# Side-chain swaps in a minibinder against MraZ

The target was the bacterial transcriptional regulator MraZ.

Target sequence: MFIGEYLHNLDSKRRLAVPAKFRKDLGKRAIITRGLDSCLFVYPLTEWEKVAKRLSELPTGQKDTRDFVRLFLAGAADVELDNLGRILIPDFLSEYAILKGEASIIGVFRRIEIWNKERWQTYRKEIERSTDKLAEKLGEIGAY

Starting binder sequence: SKVEAERAYLKYMAMVMGDELAAEDTIRKAERLKEENPEHREEYEELLEQLERILEKIREENQ

Predicted structure:
């Protein structure tokens, strides 16, 4: 299980240190993919197998399904942790996630997410404002 | 069309990811797209209904 937020730097060769607390559960090999909001998803192989199984169960008789499967798999990469616990982020994924210098690394239970630092800070602030508004609304109507 | 491609992408992402957080993220993104594209409001409302059913199914499987 991955929990927490960490800030690490990409080096000049696009290597990123995986937080030490994540390395045991991630294992020596992982799959990295495009995420939903210009971030990257990083999976242990066991979790990737579940994602791959659901992907294989989509109805491939439809063109939209086949197109999605191709784009999703083309956006995935097999990576290994080196002796210093770093992964090499493929260039096309680094570009997709706008990774330059600093990256926010987020534990999300069964996967890791890698974000551009500034984009993560903006997204987190947006979530915090929405959560505060919901709490205020529930307090106003007495819902609990 | 572009709207159809975006709808298919979000739907398939929600189905493939199989977790509540990813499904909730697809819903949040669909809500933004609906607000940004008022001429396609009905298409995005249909997508939101589909995404909510996918989220419900994920919750049931995780219970």
């Amino acid at each position: 299980m991955f929990i927490g937020e960490y800030l690490h730097n990409l080096d000049s060769k696009r290597r990123l240190a995986v937080p030490a607390k994540f390395r045991k559960d991630l294992g020596k090999r992982a799959i990295i993919t495009r995420g939903l909001d210009s971030c990257l998803f990083v999976y242990p192989l066991t979790e990737w197998e579940k994602v791959a199984k659901r992907l294989s169960e989509l109805p491939t008789g439809q063109k939209d399904t086949r197109d999605f499967v191709r784009l999703f798999l083309a956006g995935a990469a097999d990576v290994e942790l080196d002796n210093l616990g770093r992964i090499l982020i493929p260039d096309f994924l680094s570009e997709y996630a706008i990774l330059k210098g600093e990256a926010s690394i987020i534990g999300v239970f069964r996967r890791i997410e890698i974000w551009n630092k500034e984009r993560w800070q903006t997204y987190r602030k947006e979530i915090e404002r929405s959560t505060d508004k919901l709490a205020e609304k529930l307090g106003e109507i007495g819902a609990y | 069309s572009k709207v159809e491609a975006e709808r298919a992408y979000l739907k398939y992402m929600a189905m493939v990811m199989g977790d509540e957080l990813a499904a909730e993220d697809t819903i949040r993104k669909a809500e933004r797209l609906k607000e940004e594209n008022p001429e396609h409001r009905e298409e995005y409302e249909e997508l939101l209904e589909q995404l909510e059913r996918i989220l419900e199914k994920i919750r049931e499987e995780n219970q």

All structures and binding outcomes here were predicted by computation, and none was measured in an assay.

## Step 1: Y12F

The Y12F mutant was predicted to bind MraZ less avidly than the starting design. In the binder's first helix, Y12 had rested against target L58, D64, T65 and F68 and hydrogen-bonded to Q62 and T65. With phenylalanine, the binder could not be placed reliably. Removing the hydroxyl may have left a bulky ring with nothing to anchor it to these polar neighbours. The swap was dropped.

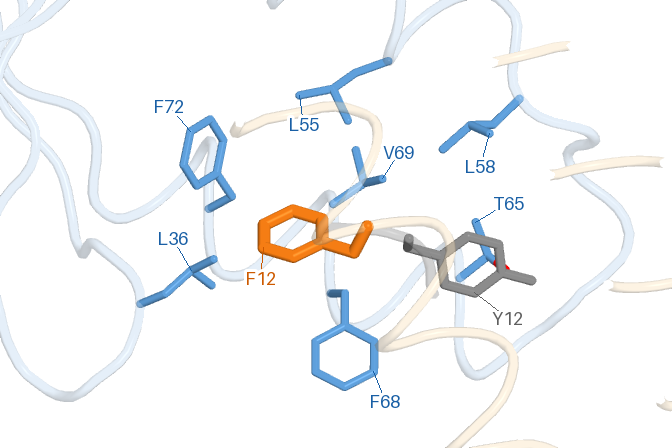
Y12F near target L58, T65 and F68, with the old side chain gray, the new one orange and target residues blue. Each close-up shows one of several predicted models, with close polar atoms joined by dashes; only those that persist from model to model count as bonds in the text.

## Step 2: T26Y

The predicted binding outlook for T26Y was negative, so the starting design stood. Tyrosine met target L36 from the binder's second helix, as threonine had. Binder L10 and K29 gained contact with L36, but binder M13 lost it, and binder L21 left target V108. The larger ring probably disturbed the surrounding fit.

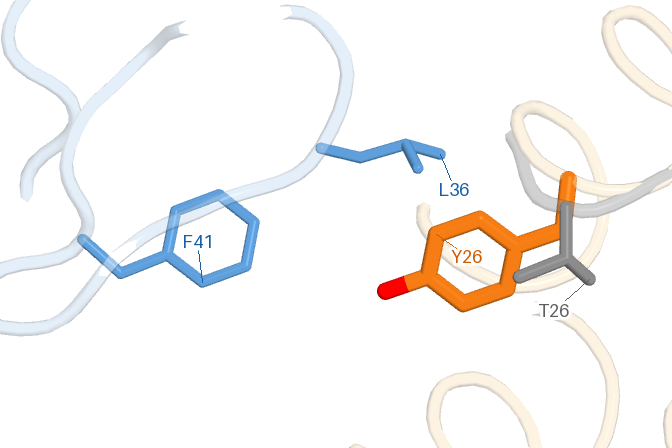
T26Y beside target L36 and F41.

## Step 3: Y12N and L21T

Together, Y12N and L21T were predicted to favor complex formation, and both entered the best design so far. Binder N12 still lay against target L58 and F68 but gave up tyrosine's contacts with Q62, D64 and T65. In the second helix, binder T21 kept target V108 and lost F109. Smaller polar side chains may have let the helices settle more comfortably, though the lost contacts did not explain the gain, and neither swap could be credited alone.

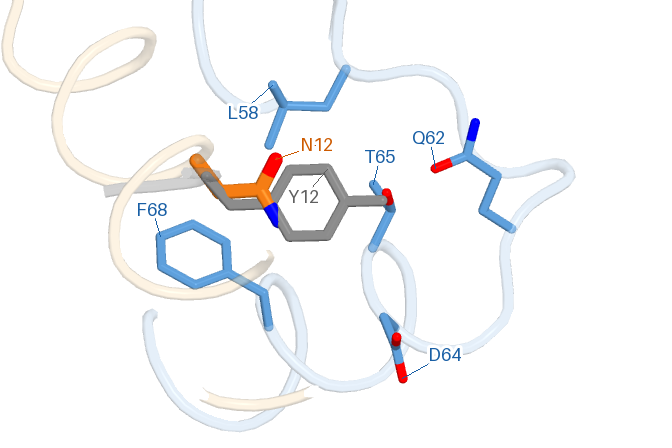
Y12N among target L58, Q62, D64, T65 and F68.

## Step 4: Y9H and N12F

With Y9H and N12F, the modelled binder held the target far less firmly than the best design so far. In the first helix, binder H9 touched target F68 but not L36, while F12 left target L58 for L36, L55 and F72, keeping F68. The pose shifted: binder A5 and A8 gained contacts, but M13 lost target F68 and F72, and V16 lost its backbone hydrogen bond to target R54. The new phenyl ring may have displaced M13 from its hydrophobic patch. Neither swap was kept.

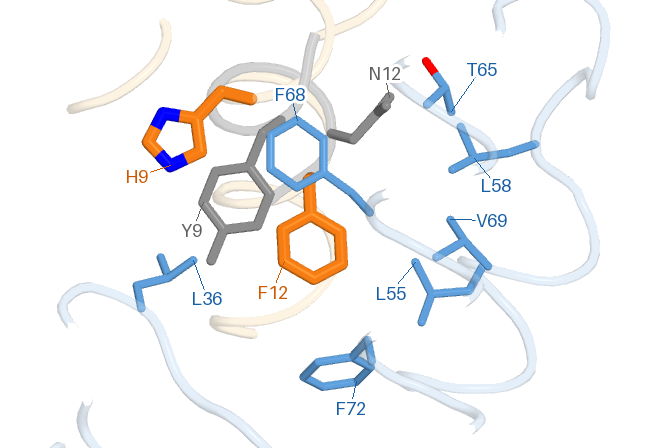
Y9H and N12F with target L36, L55, L58, F68 and F72.

## Step 5: M17H

As a result of M17H, predicted affinity rose, and the swap was carried forward. At the end of the binder's first helix, methionine had contacted target F41 and Y43, with a backbone hydrogen bond to R54. Histidine preserved these interactions, reached target F72 and hydrogen-bonded to Y43. A flat ring with polar nitrogens plausibly suited an aromatic pocket containing a hydroxyl, enough to outweigh binder M15 loosening from target L58.

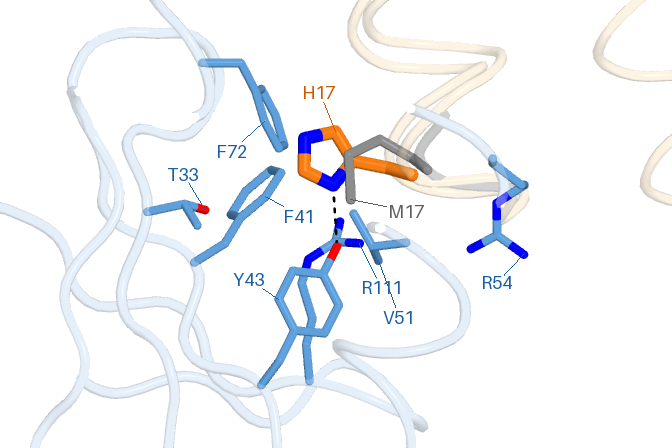
M17H among target F41, Y43, R54 and F72.

## Step 6: A5L and N12Q

A5L and N12Q made predicted binding much weaker and were discarded. Early in the binder's first helix, A5 had made no lasting contact, and leucine only grazed target D64. Binder Q12, a methylene longer than asparagine, kept target F68 but lost L58. Either the added bulk at position 5 or the altered fit at position 12 could have been responsible.

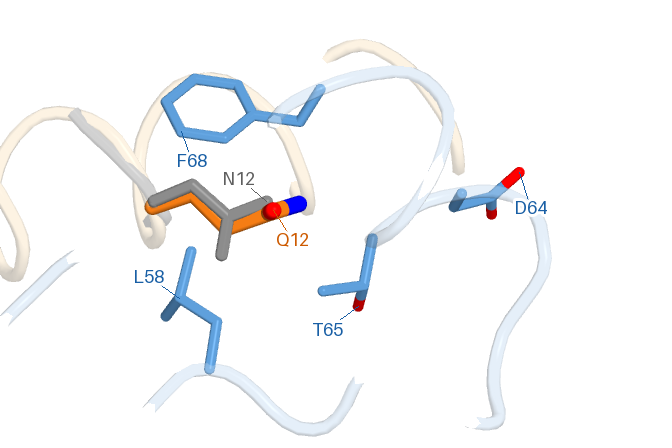
N12Q near target L58, D64, T65 and F68.

## Step 7: V16I

The V16I mutant was expected to bind less avidly than the best design so far. In the first helix, binder V16 had nestled among target L55, L58, F68 and F72, with a backbone hydrogen bond to R54. Isoleucine retained all this and also pressed against target V51 and R54, while binder Y9 and M13 gained contacts around target G35 and L36. These additions did not explain the decline, though the extra carbon may have crowded a site that was already filled. Valine stayed.

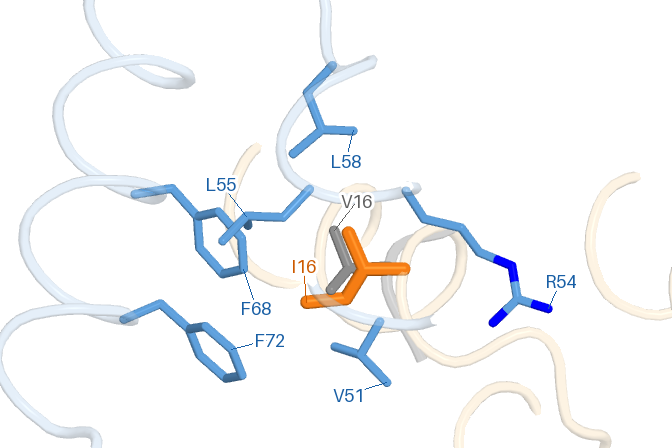
V16I among target V51, R54, L55, L58, F68 and F72.

## Step 8: A22H

For A22H, the computed binding outlook was negative. In the second helix, binder A22 had only brushed target L36 and R111. Histidine reached target F41, but binder M13 and T26 lost contact with target L36 as binder K29 gained it. The ring may have needed more room than this part of the interface offered, and it was not kept.

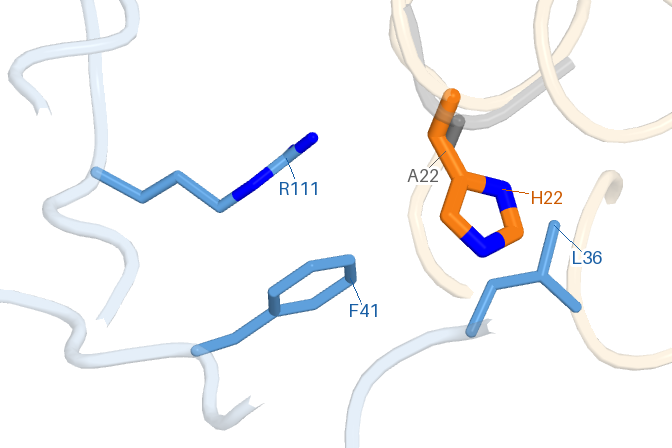
A22H beside target L36, F41 and R111.

## Step 9: H17D

H17D was predicted to strongly disfavor complex formation, so histidine remained. Binder H17 had sat among target F41, Y43 and F72 and hydrogen-bonded to Y43, whereas the aspartate variant gave no dependable bound structure. Stripping water from a carboxylate is costly, and this short, charged side chain probably could not replace a ring in an aromatic pocket.

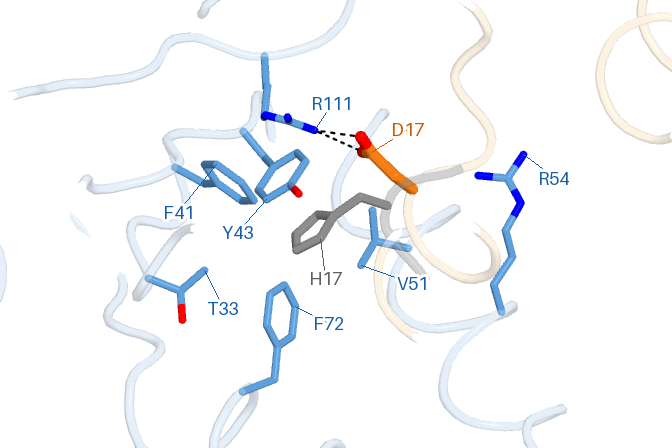
H17D with target F41, Y43, R54 and F72.

## Step 10: A22L

With A22L, the binder was predicted to hold the target less firmly, and the swap was dropped. Leucine lay against target L36 and F41, and binder Y9 gained contacts with target G35 and L36. However, binder V16 and H17 both lost target F72, binder T26 lost L36, and binder E4 approached the like-charged target D64. As with histidine here, a larger side chain seemed to reach F41 at the expense of packing elsewhere.

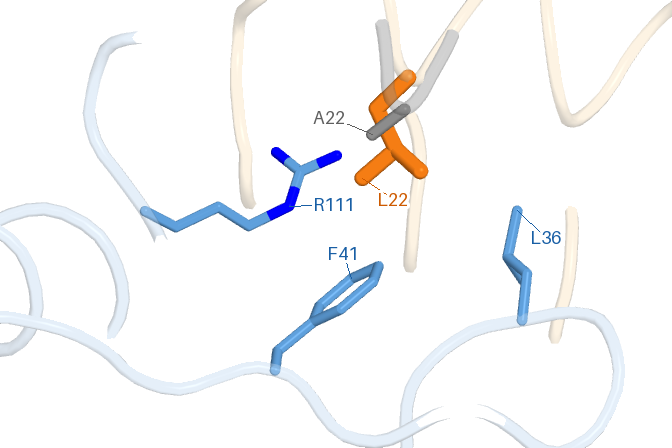
A22L beside target L36, F41 and R111.

## Step 11: V16A

As a result of V16A, computed affinity fell. Alanine still touched target L55 and F68 but lost L58, F72 and the backbone hydrogen bond to R54. Binder M15 settled against L58 without making up the difference. Since isoleucine had also fared worse, this hydrophobic site appeared to suit the intermediate size of valine, which was retained.

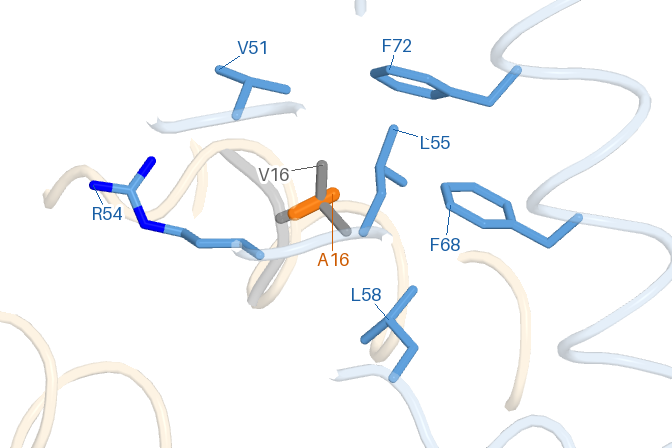
V16A among target R54, L55, L58, F68 and F72.

## Step 12: M15G and D25E

M15G and D25E made modelled binding much weaker, and neither was kept. Binder M15 had lightly touched target R54 and L58, while glycine only grazed R54. In the second helix, binder E25 lost aspartate's hydrogen bond to target Y123 and lay near target E113. Binder T26 also left target L36, although binder K29 hydrogen-bonded to that residue's backbone. Glycine may have destabilized the first helix, and glutamate may have added charge repulsion, but the effects could not be separated.

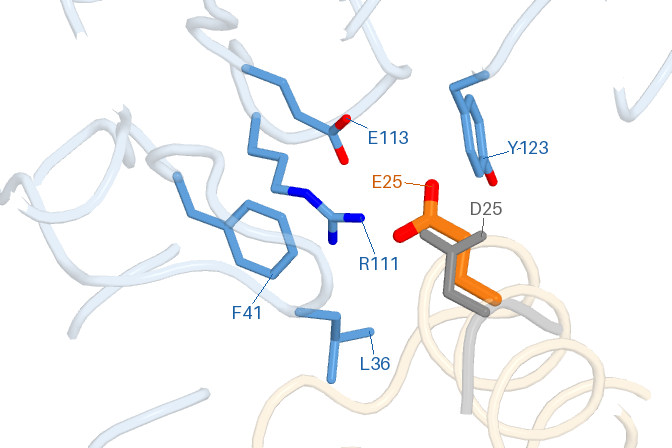
D25E near target R111, E113 and Y123.

## Step 13: A5Y

The A5Y mutant was predicted to bind far less avidly than the best design so far and was set aside. Binder A5 had no stable partner on the target, and with tyrosine the binder's placement became uncertain, leaving no contacts to explain the loss. Poor tolerance of bulk here would fit both this result and the earlier pair containing A5L.

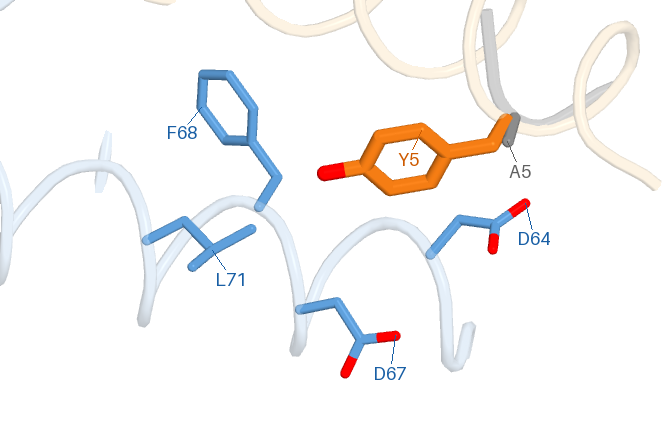
A5Y laid onto the earlier design's pose, near target D64, D67, F68 and L71.

## Step 14: N12I

The predicted binding outlook for N12I was strongly negative, so asparagine stayed. Isoleucine kept target F68 but lost L58, as glutamine and phenylalanine had in the paired swaps. This time position 12 changed alone, showing that it was sensitive in its own right. A shape that reached both L58 and F68 seemed to matter more than hydrophobicity.

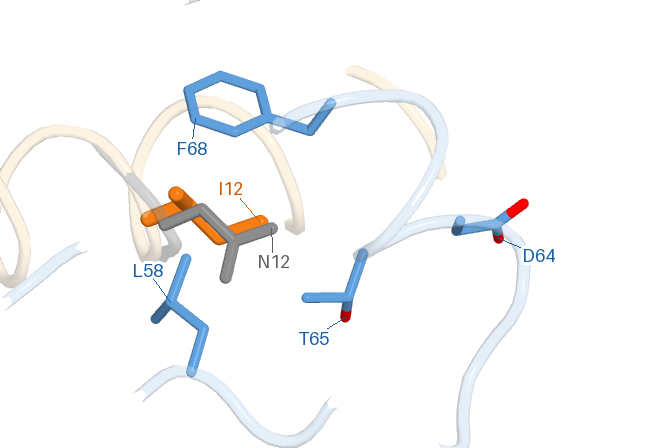
N12I near target L58, D64, T65 and F68.

## Step 15: G18F

G18F was predicted to favor complex formation and joined the best design so far. In the loop between the binder's helices, glycine had scarcely reached target R54. Phenylalanine lay against that arginine, and binder Y9 gained contact with target L36. An aromatic face can cover arginine's aliphatic stem or attract its positive charge, and either could have contributed.

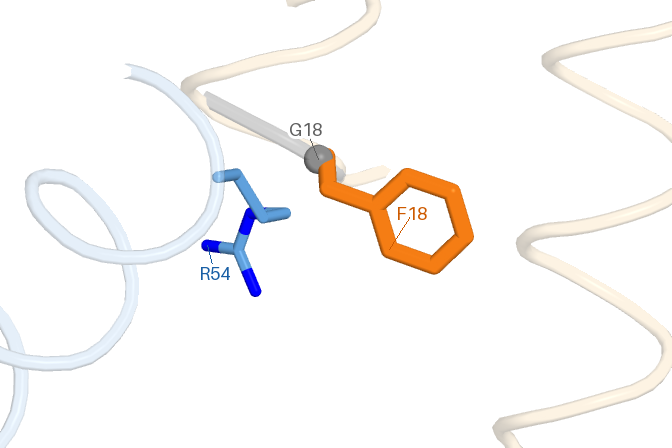
G18F beside target R54.

## Step 16: A22V

With A22V, the modelled binder held the target about as firmly as the best design so far, which kept its alanine. Valine reached target F41 and binder T21 hydrogen-bonded to target R111, while binder T26 lost target L36. Histidine and leucine had also traded that contact for F41, so valine's smaller size may have been what made the exchange tolerable.

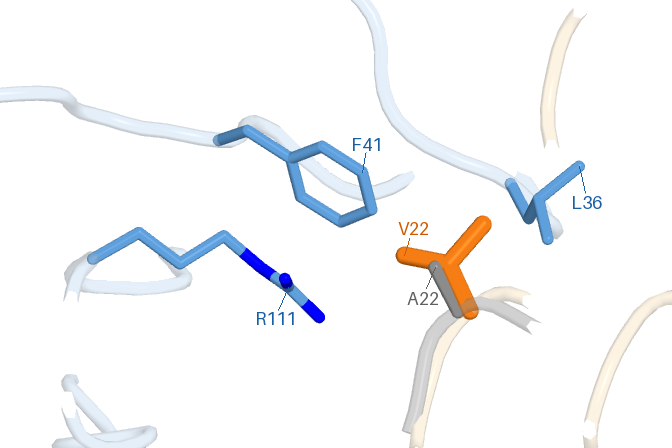
A22V beside target L36, F41 and R111.

## Step 17: M15I

M15I made predicted binding about the same and was not adopted. Where methionine had made only glancing contact, isoleucine leaned on target L58 and formed a backbone hydrogen bond to R54. Binder R32 also gained a salt bridge with target E126. These additions brought no clear benefit, perhaps because they lay at the margins of the interface.

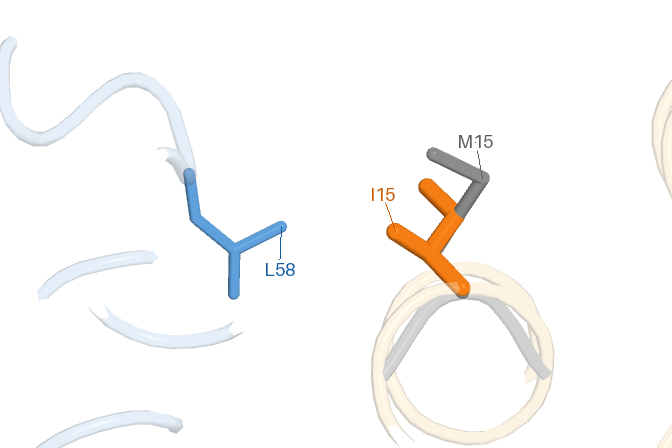
M15I beside target L58.

## Step 18: H17F

As a result of H17F, predicted affinity declined, and histidine was retained. Phenylalanine preserved the contacts with target F41, Y43 and F72 and the backbone hydrogen bond to R54, but its ring could not make histidine's hydrogen bond to Y43. Binder Y9 also lost its packing against target L36, as did binder D25 against target Y123. Alongside methionine and aspartate, this suggested that the pocket preferred a ring that could also hydrogen-bond.

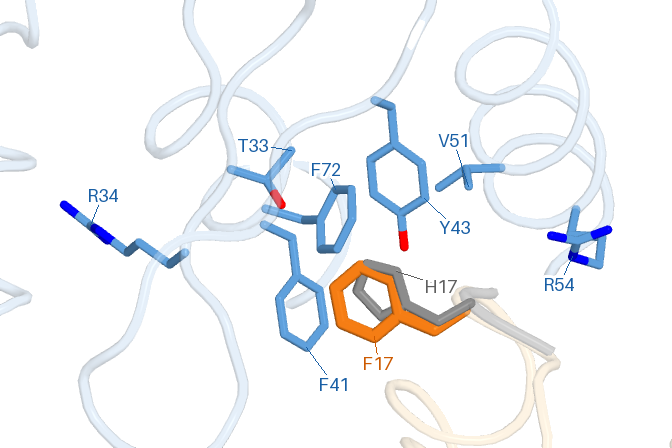
H17F among target F41, Y43, R54 and F72.

## The final design and what MraZ wanted from a binder

The best design overall came from step 15. It carried Y12N, M17H, G18F and L21T and was predicted to bind far better than the starting design, with a confidently modelled interface.

Final binder sequence: SKVEAERAYLKNMAMVHFDETAAEDTIRKAERLKEENPEHREEYEELLEQLERILEKIREENQ

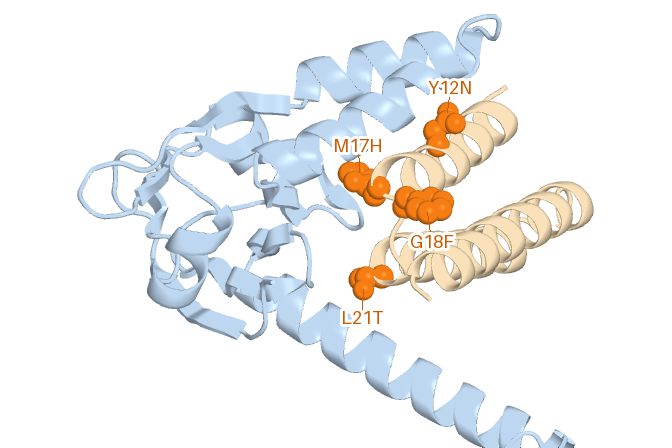
The whole final complex, with the target pale blue, the binder pale orange and the side chains that differ from the start as orange spheres.

The predictions favored a first helix closely fitted to the target's hydrophobic surface, with binder Y9, M13 and V16 together covering target L36, L55, L58, F68 and F72. Among the residues tried, position 16 did best with valine and position 12 with a compact asparagine touching target L58 and F68. Position 17 favored histidine, which combined aromatic packing with a hydrogen bond to target Y43.

In the binder's loop, the favored design placed an aromatic F18 against target R54 and an acidic D19 in a salt bridge with target R111. Along the second helix, small T21 and T26 met target V108 and L36, respectively, D25 hydrogen-bonded to target Y123, and K29 paired with target D37. Of these, only positions 18 and 26 were varied alone.

The predictions argued against bulk at binder positions 5 and 26, side chains larger than valine at 22, glutamine, isoleucine or phenylalanine at 12, and aspartate at 17, although glutamine was tried only in a pair. They also disfavored glycine at 15 combined with glutamate at 25. Extra contacts alone were a poor guide: the single swaps that improved predicted binding added a chemically suitable partner while preserving the central packing.